# Fitting a nanobody to ThiS

How does a binder hold a surface where greasy side chains lie beside charged ones? Covering hydrocarbon is favorable, but burying a charge without a partner is costly. The bacterial sulfur carrier protein ThiS poses this problem with an exposed sheet, its neighboring loops and a glycine-rich tail.

Target: MRIKVNGEEREILSPLSLQEYLDSLGLSERRVVVEYNGEILSKEAWPNTTLKDGDRLEIVHFVGGG

Starting nanobody: EVQLVESGGGLVQPGGSLRLSCAASGRTDSIRIVGWFRQAPGQEREFVALISWSADYTDYSDSAKGRFTISRDNAKNTVYLQMNSLKPEDTGVYFCAAVPGASYSSEYWGQGTQVTVSS

A model of the two together, with the target as the first chain:
Amino acid sequence: MRIKVNGEEREILSPLSLQEYLDSLGLSERRVVVEYNGEILSKEAWPNTTLKDGDRLEIVHFVGGG
Amino acid sequence: EVQLVESGGGLVQPGGSLRLSCAASGRTDSIRIVGWFRQAPGQEREFVALISWSADYTDYSDSAKGRFTISRDNAKNTVYLQMNSLKPEDTGVYFCAAVPGASYSSEYWGQGTQVTVSS
């Protein structure tokens, strides 16, 4: 399936939760803000949000701030 | 281009309060989040709080929860950090940072404002 992350197309070979996806990117322990299809989701919602074909993610985080 | 200027730091006794301001200028319509960080001498810079520029979303470090409040005034392009019940361990240089656009873009940083909590 295909999703759009920060304006770029990404292909995902199998269904993943948002938590699993962020883990795969190494972002789960960073201070991030995630907007899922126009709605900001708190960390508590990430494990129960399953990515679907055509979903849009905006992942915003501080790169240099540690 | 976004420019950030911090102000409001100073010397305060333990238990006191300060309000920091982070004034943004330039392409402020591109900002997605603003955060506050702090750095004590000999320490690594640490996260304090963040706020979404356009939505009602905030997050705080464990040390800030219950004592600090981040807020914004978009008409003034300014983010505030209200710091109450200050402790000596809150001493450091406080920086604001703004992330414009996508998460992989470089953020902009202010020059910092000194906060000293000492009797």
């Amino acid at each position: 399936m295909r999703i759009k992350v920060n304006g770029e197309e990404r292909e995902i070979l199998s269904p993943l939760s948002l938590q699993e996806y962020l883990d795969s990117l190494g972002l789960s322990e960073r201070r991030v803000v995630v907007e899922y299809n126009g709605e900001i989701l708190s960390k508590e919602a990430w494990p129960n949000t399953t990515l679907k074909d055509g979903d849009r993610l905006e992942i915003v985080h501080f790169v240099g701030g540690g | 281009e976004v420019q950030l200027v911090e102000s409001g730091g100073g010397l305060v006794q333990p238990g006191g309060s300060l309000r920091l301001s982070c004034a943004a200028s330039g392409r402020t319509d591109s900002i997605r989040i603003v955060g506050w960080f702090r750095q004590a001498p000999g320490q690594e810079r640490e996260f304090v709080a963040l706020i979404s520029w356009s939505a009602d979303y905030t997050d705080y470090s464990d040390s800030a929860k219950g004592r600090f409040t981040i807020s914004r005034d978009n008409a003034k392009n300014t983010v505030y950090l209200q710091m109450n019940s200050l402790k000596p361990e809150d001493t450091g240089v406080y920086f604001c940072a703004a992330v414009p656009g996508a998460s992989y873009s470089s953020e902009y940083w202010g020059q910092g404002t000194q906060v000293t909590v000492s009797s």

All structures and binding effects here, however plausible, are computed rather than measured. Numbering runs sequentially along each chain, without an antibody scheme. Every swap is in the binder, and each step is compared with the template, the best design so far.

## Step 1: p.Ile33Tyr

Is p.Ile33Tyr deleterious to binding of ThiS?

Result: No, it is predicted to be advantageous, and becomes the template. The starting design has no reliable pose. Now Tyr33, in CDR1, lies against target Val33, Ile40 and Val60 and hydrogen-bonds to target Glu35. Tyrosine plausibly suits this mixed patch, offering a ring for the hydrocarbon and a hydroxyl for the acid.

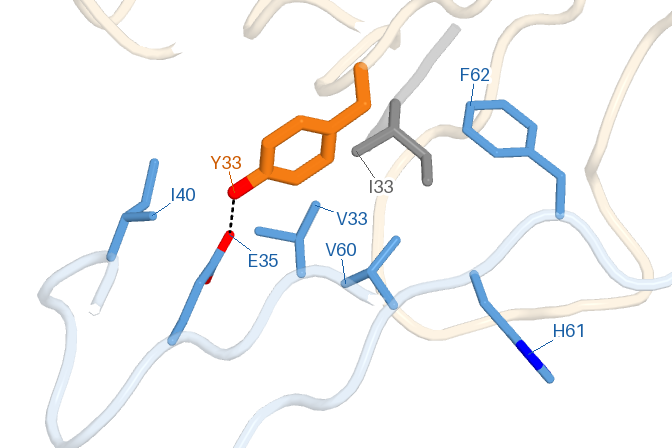
p.Ile33Tyr (old side chain gray, new orange) beside target Val33, Glu35, Ile40 and Val60 (blue). Only one of the repeated predictions is pictured each time, with dashes for its possible hydrogen bonds; a bond that most other predictions lack is treated as absent in the text.

## Step 2: p.Ala97Pro + p.Tyr104Phe

With this CDR3 pair, does the binder become less sticky?

Result: Yes, it is modelled as less sticky. Ala97 rests on target Phe62 and Tyr104 on target Val63 in the template, but the variant finds no dependable pose. Proline may distort the loop's base, though the two swaps cannot be separated here.

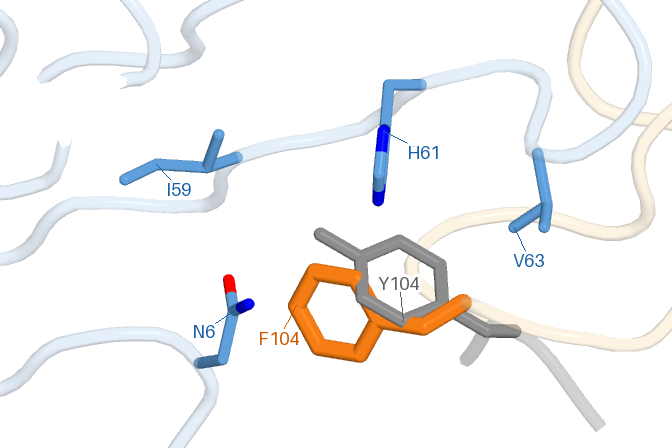
p.Tyr104Phe with target Asn6, Ile59, His61 and Val63.

## Step 3: p.Tyr104Thr

Would p.Tyr104Thr strengthen the binder's grip?

Result: No, predicted binding stays roughly where it was, and the template stands. The smaller threonine gives up tyrosine's contact with target Val63 and finds no lasting replacement. That contact seems to be worth little.

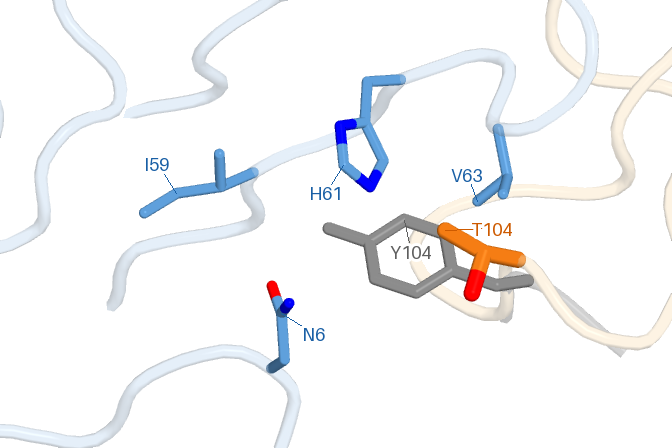
p.Tyr104Thr with target Asn6, Ile59, His61 and Val63.

## Step 4: p.Gly35Pro

Is p.Gly35Pro deleterious to binding?

Result: Yes, it is computed to be deleterious. In CDR1, Gly35 only grazes target Phe62, whereas proline presses against it, as binder Tyr33 and Leu50 now do too. But binder Ala97 leaves Phe62, and binder Trp109 leaves target Gly65. The trade is apparently a poor one.

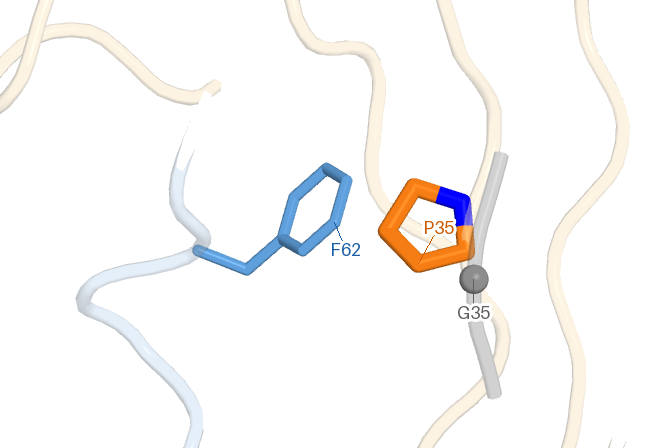
p.Gly35Pro beside target Phe62.

## Step 5: p.Gly101Phe

Does p.Gly101Phe make the binder less sticky?

Result: Yes, less sticky in the prediction. Gly101, in CDR3, brushes target Val60, while the bulky ring finds no stable partner. Binder Val99 gains contact with Val60, but binder Ala102 loses target Asn6, suggesting that the loop rearranges to make room.

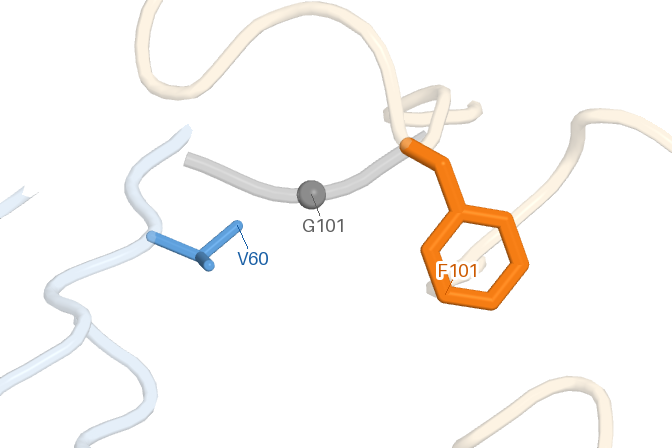
p.Gly101Phe near target Val60.

## Step 6: p.Glu107Ile

Would p.Glu107Ile strengthen the grip?

Result: No, the predicted grip is far weaker. Glu107, in CDR3, lies along target Phe62 and Val63 and hydrogen-bonds to the backbone of target Val63 and Gly64. Isoleucine's side chain cannot make such bonds, which may be why no credible pose remains.

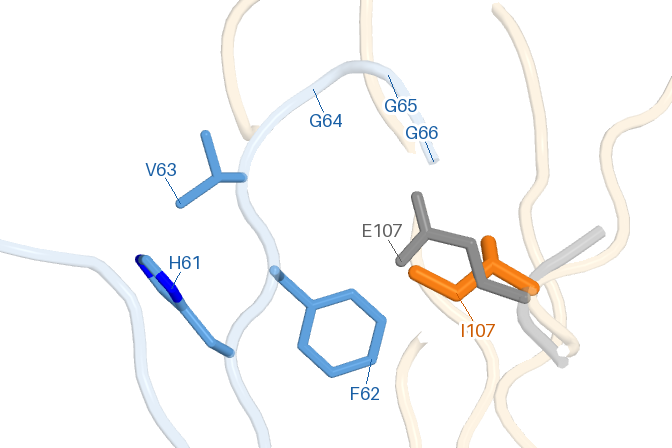
p.Glu107Ile with the target's tail, His61 through Gly66.

## Step 7: p.Tyr104His

Is p.Tyr104His deleterious to binding?

Result: No, it is predicted to be neutral, and the template is unchanged. Histidine leaves target Val63 and only skims target Asn6 and Glu8. Like threonine, it suggests that this pose asks little of binder position 104.

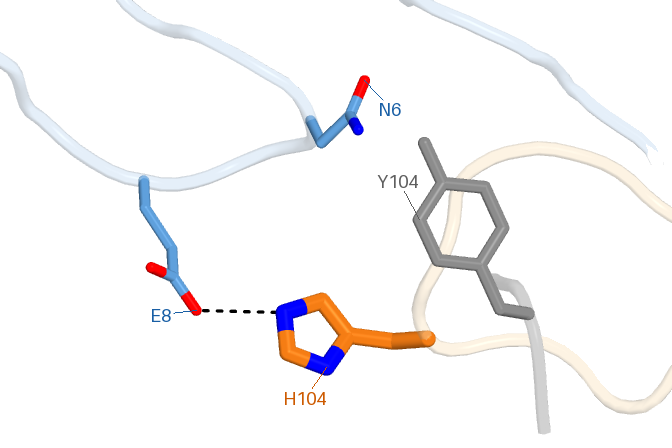
p.Tyr104His near target Asn6 and Glu8, with the old binder laid onto the new pose.

## Step 8: p.Tyr57Asp

With p.Tyr57Asp, does the binder become less sticky?

Result: Yes, it is expected to be much less sticky. Tyr57, in CDR2, covers target Val33 and Ile40; with aspartate, the pose becomes uncertain. A short, charged side chain is probably a poor cover for those greasy residues.

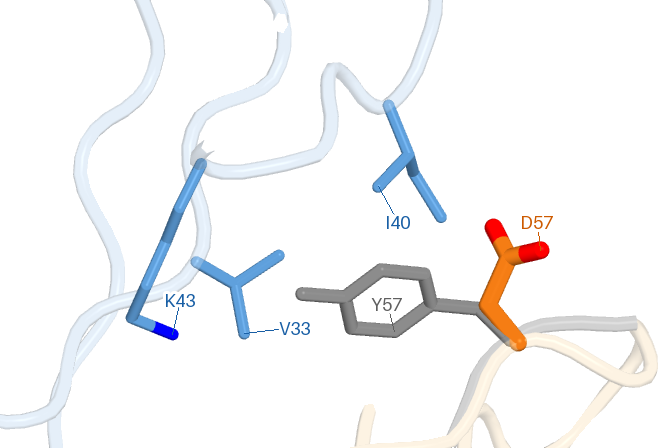
p.Tyr57Asp laid onto the earlier pose, with target Val33, Ile40 and Lys43.

## Step 9: p.Gly101Arg

Would p.Gly101Arg strengthen the grip?

Result: No, it weakens the modelled grip. Arginine replaces glycine's light touch on target Val60 with a salt bridge to target Glu58. Yet, as with phenylalanine, binder Val99 meets Val60 and binder Ala102 loses target Asn6. Glycine's smallness or flexibility may matter more than a new charge pair.

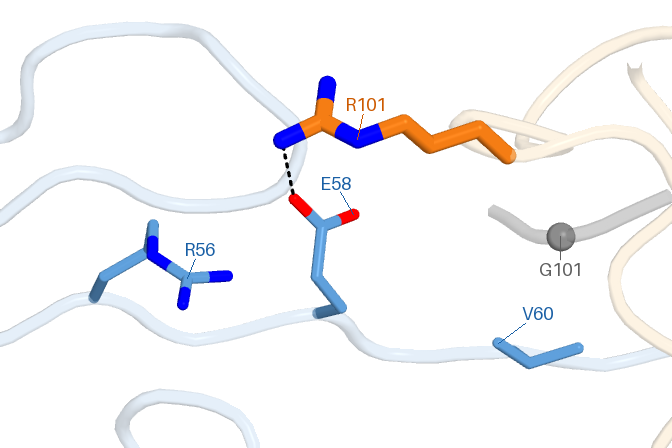
p.Gly101Arg with target Arg56, Glu58 and Val60.

## Step 10: p.Gly35Pro + p.Ser106Thr

Is this pair deleterious to binding?

Result: No, it is predicted to be advantageous, and both swaps enter the template. Pro35 again firms up the contact with target Phe62. In CDR3, Ser106 has no consistent partner, but Thr106 meets Phe62 and hydrogen-bonds to target Val63's backbone, jobs suited to its methyl and hydroxyl.

The pose shifts. Binder Arg32 gains a salt bridge to target Glu58, binder Tyr33 reaches Phe62, and framework Phe37 reaches Val63. Binder Ala97 and Glu107 leave Phe62, and binder Ala102 leaves target Asn6. Since proline alone fares worse, threonine makes the difference in its company; whether threonine would help alone is untested.

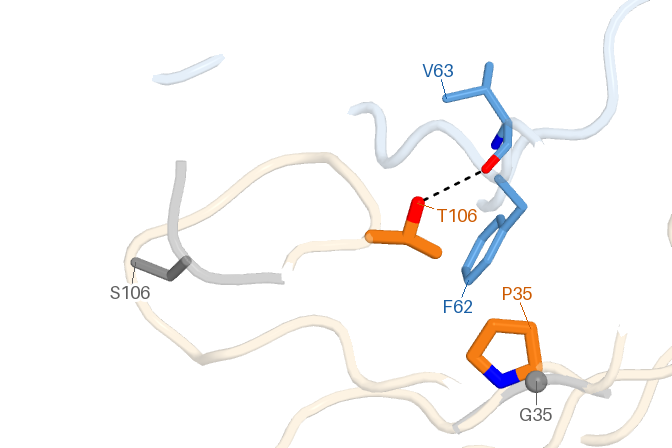
p.Gly35Pro + p.Ser106Thr with target Phe62 and Val63, the old binder laid onto the new pose.

## Step 11: p.Pro100Ala

Does p.Pro100Ala make the binder less sticky?

Result: No, it is computed to be stickier, and the template takes the swap. Neither residue at this CDR3 position keeps contact with ThiS, so contacts do not explain the gain. Removing proline's constraint might let the loop settle more comfortably.

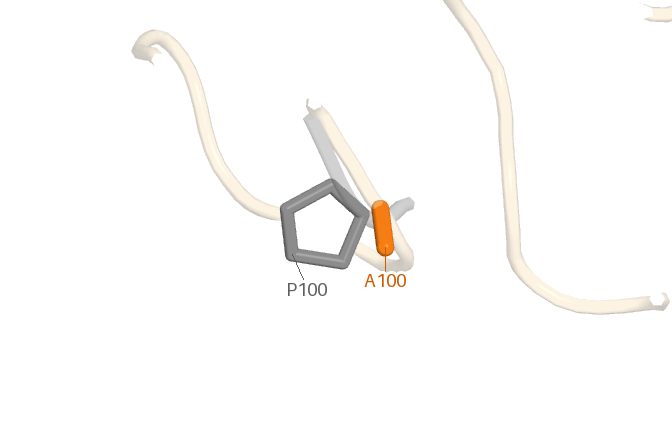
p.Pro100Ala, with no target residue close enough to draw.

## Step 12: p.Arg32Tyr

Would p.Arg32Tyr strengthen the grip?

Result: No, it weakens the predicted grip. Arg32, in CDR1, forms salt bridges with target Glu35 and Glu58; uncharged tyrosine holds neither. Binder Tyr104 gains a hydrogen bond to Glu58, but binder Tyr57 loses target Ser42, and binder Tyr60 loses its backbone hydrogen bond with target Arg31. The acidic pair appears to favor a positive partner.

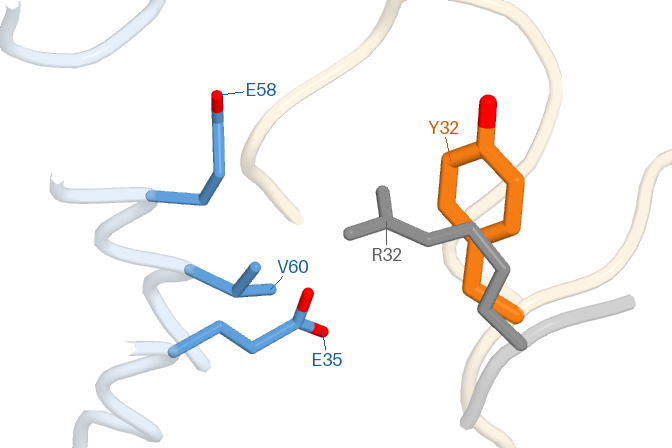
p.Arg32Tyr with target Glu35, Glu58 and Val60.

## Step 13: p.Leu50Ile

Is p.Leu50Ile deleterious to binding?

Result: Yes, severely so in the prediction. Leu50, in CDR2, spans target Val33 and Phe62; isoleucine keeps only Phe62. Binder Arg32 loses its bridge to target Glu58, and binder Asp59 and Tyr60 lose their bonds to target Arg31, although binder Tyr104 picks up Glu58. The side chains are isomers, so isoleucine's branch nearer the backbone probably spoils the fit.

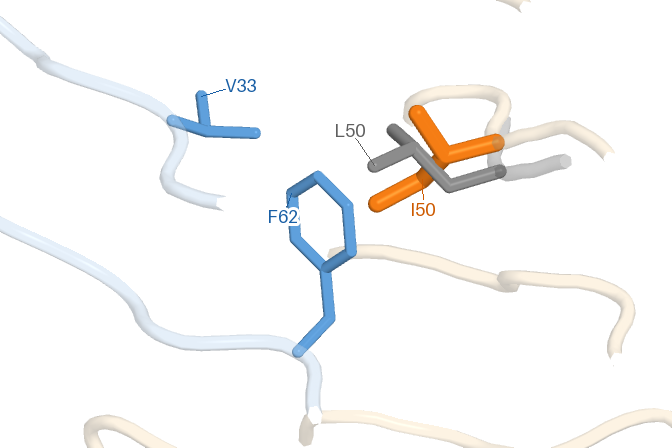
p.Leu50Ile with target Val33 and Phe62.

## Step 14: p.Ala55Phe + p.Tyr57Gln

With this CDR2 pair, does the binder become less sticky?

Result: Yes, it is modelled as far less sticky. Ala55 grazes target Ile40, while Phe55 finds no steady contact. Gln57 keeps Ile40 and hydrogen-bonds to the backbone of target Gly38 and Ile40, but abandons tyrosine's contacts with target Val33 and Ser42.

Binder Arg32 loses target Glu35, and binder Tyr33 loses Val33 and Phe62. Target Glu44 gains a salt bridge with binder Lys65 but also a like-charged neighbor, binder Asp62. Losing the ring at 57 may hurt, as in step 8, but neither swap is isolated.

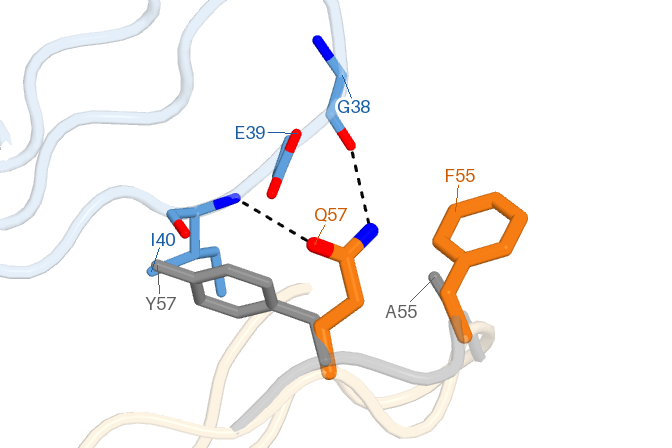
p.Ala55Phe + p.Tyr57Gln with target Gly38, Glu39 and Ile40, the old binder laid onto the new pose.

## Step 15: p.Leu50Ile + p.Ser105Asp

Would this pair strengthen the grip?

Result: No, the computed grip is much weaker. Ile50 again misses target Val33, while Asp105, in CDR3, sits more firmly against target His61 than serine does. The Arg32, Tyr60 and Tyr104 changes of step 13 recur in the binder, and its Thr106 loses the bond to target Val63. Isoleucine alone already does great harm, and aspartate offers no rescue.

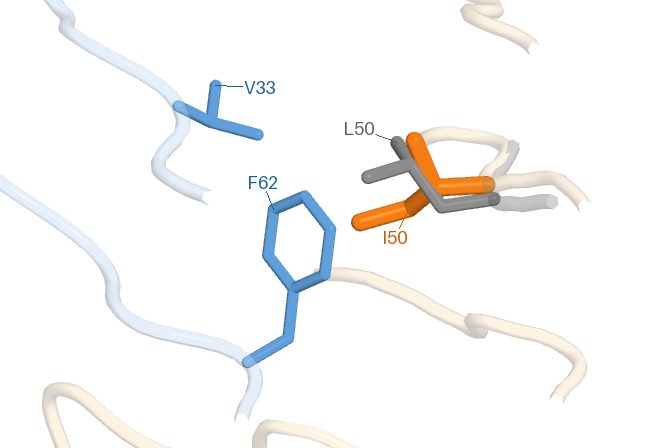
p.Leu50Ile, one swap of the pair, with target Val33 and Phe62.

## Step 16: p.Pro35Asn + p.Asp59Ala

Is this pair deleterious to binding?

Result: Yes, it is predicted to be highly deleterious, leaving no trustworthy pose. Polar asparagine replaces the proline against target Phe62, and alanine removes the CDR2 salt bridge between Asp59 and target Arg31. Either loss, or both, could be responsible.

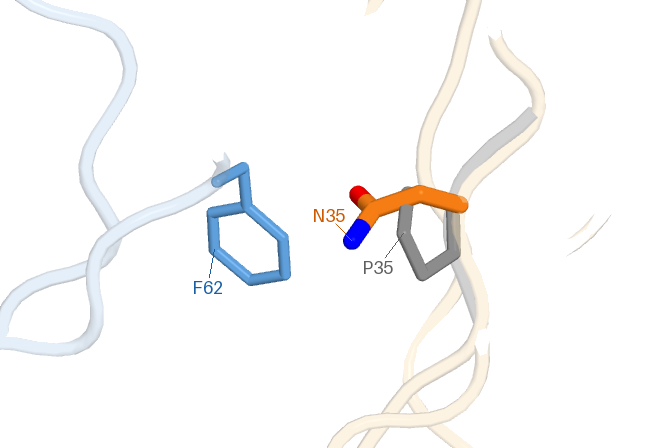
p.Pro35Asn laid onto the earlier pose, beside target Phe62.

## Step 17: p.Leu50Arg

Does p.Leu50Arg make the binder less sticky?

Result: Yes, far less sticky in the model, with no convincing pose. A long, charged side chain replaces the leucine on target Val33 and Phe62, near the positive target Arg31. Taken with isoleucine, this suggests that the spot demands both hydrophobicity and a particular shape.

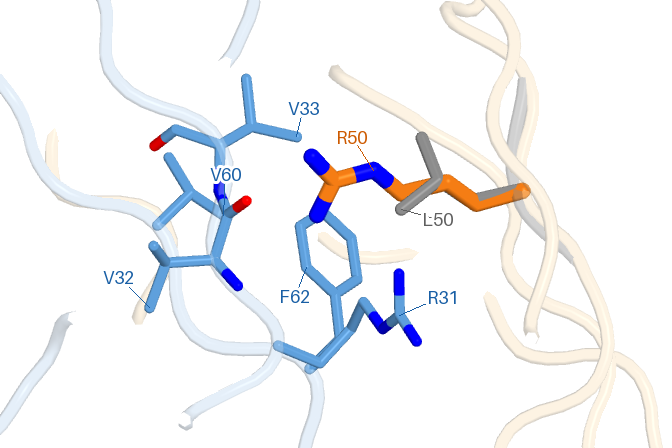
p.Leu50Arg laid onto the earlier pose, with target Arg31, Val33 and Phe62.

## Step 18: p.Tyr33Phe + p.Gly101Ser

Would this pair strengthen the grip?

Result: No, it weakens the predicted grip. Phe33 keeps tyrosine's contacts with target Val33, Ile40, Val60 and Phe62 but loses target Glu35, hydrogen bond included. Binder Tyr57 also leaves target Ser42. Neither Gly101 nor Ser101 holds onto ThiS. The missing hydroxyl is a plausible cause, but other replacements of Gly101 also fare worse, so the blame is unresolved.

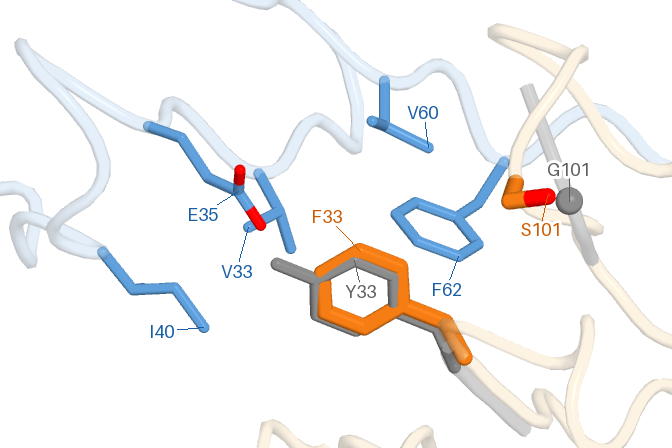
p.Tyr33Phe + p.Gly101Ser with target Val33, Glu35, Ile40, Val60 and Phe62.

## The final design

The best design, from step 11, carries p.Ile33Tyr + p.Gly35Pro + p.Pro100Ala + p.Ser106Thr. It is predicted to bind far better than the start, with moderate confidence in the interface.

Final sequence: EVQLVESGGGLVQPGGSLRLSCAASGRTDSIRYVPWFRQAPGQEREFVALISWSADYTDYSDSAKGRFTISRDNAKNTVYLQMNSLKPEDTGVYFCAAVAGASYSTEYWGQGTQVTVSS

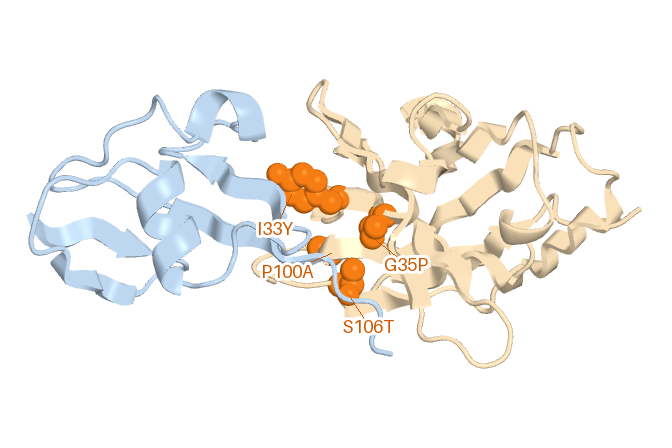
The final complex, with ThiS pale blue, the binder pale orange and changed side chains as orange spheres.

## What ThiS wants from a binder

The predictions favor close-fitting cover for target Val33, Ile40, Val60 and Phe62. In the binder, that means tyrosines at 33 and 57 and leucine at 50, supported by Val99 and framework Phe37 and Phe47. Pro35 joins them, favored only alongside Thr106.

Around that core, they favor matched polar partners: binder Arg32 for target Glu35 and Glu58, binder Tyr33's hydroxyl for Glu35, binder Asp59 for target Arg31, and binder Thr106 for the tail's backbone. In CDR3, they prefer alanine to proline at 100 and, at least in the earlier pose, glycine at 101 and glutamate at 107.

They argue against charge on the greasy patch, isoleucine at binder position 50, bulk at 101, and trading a backbone-bonding side chain for hydrocarbon.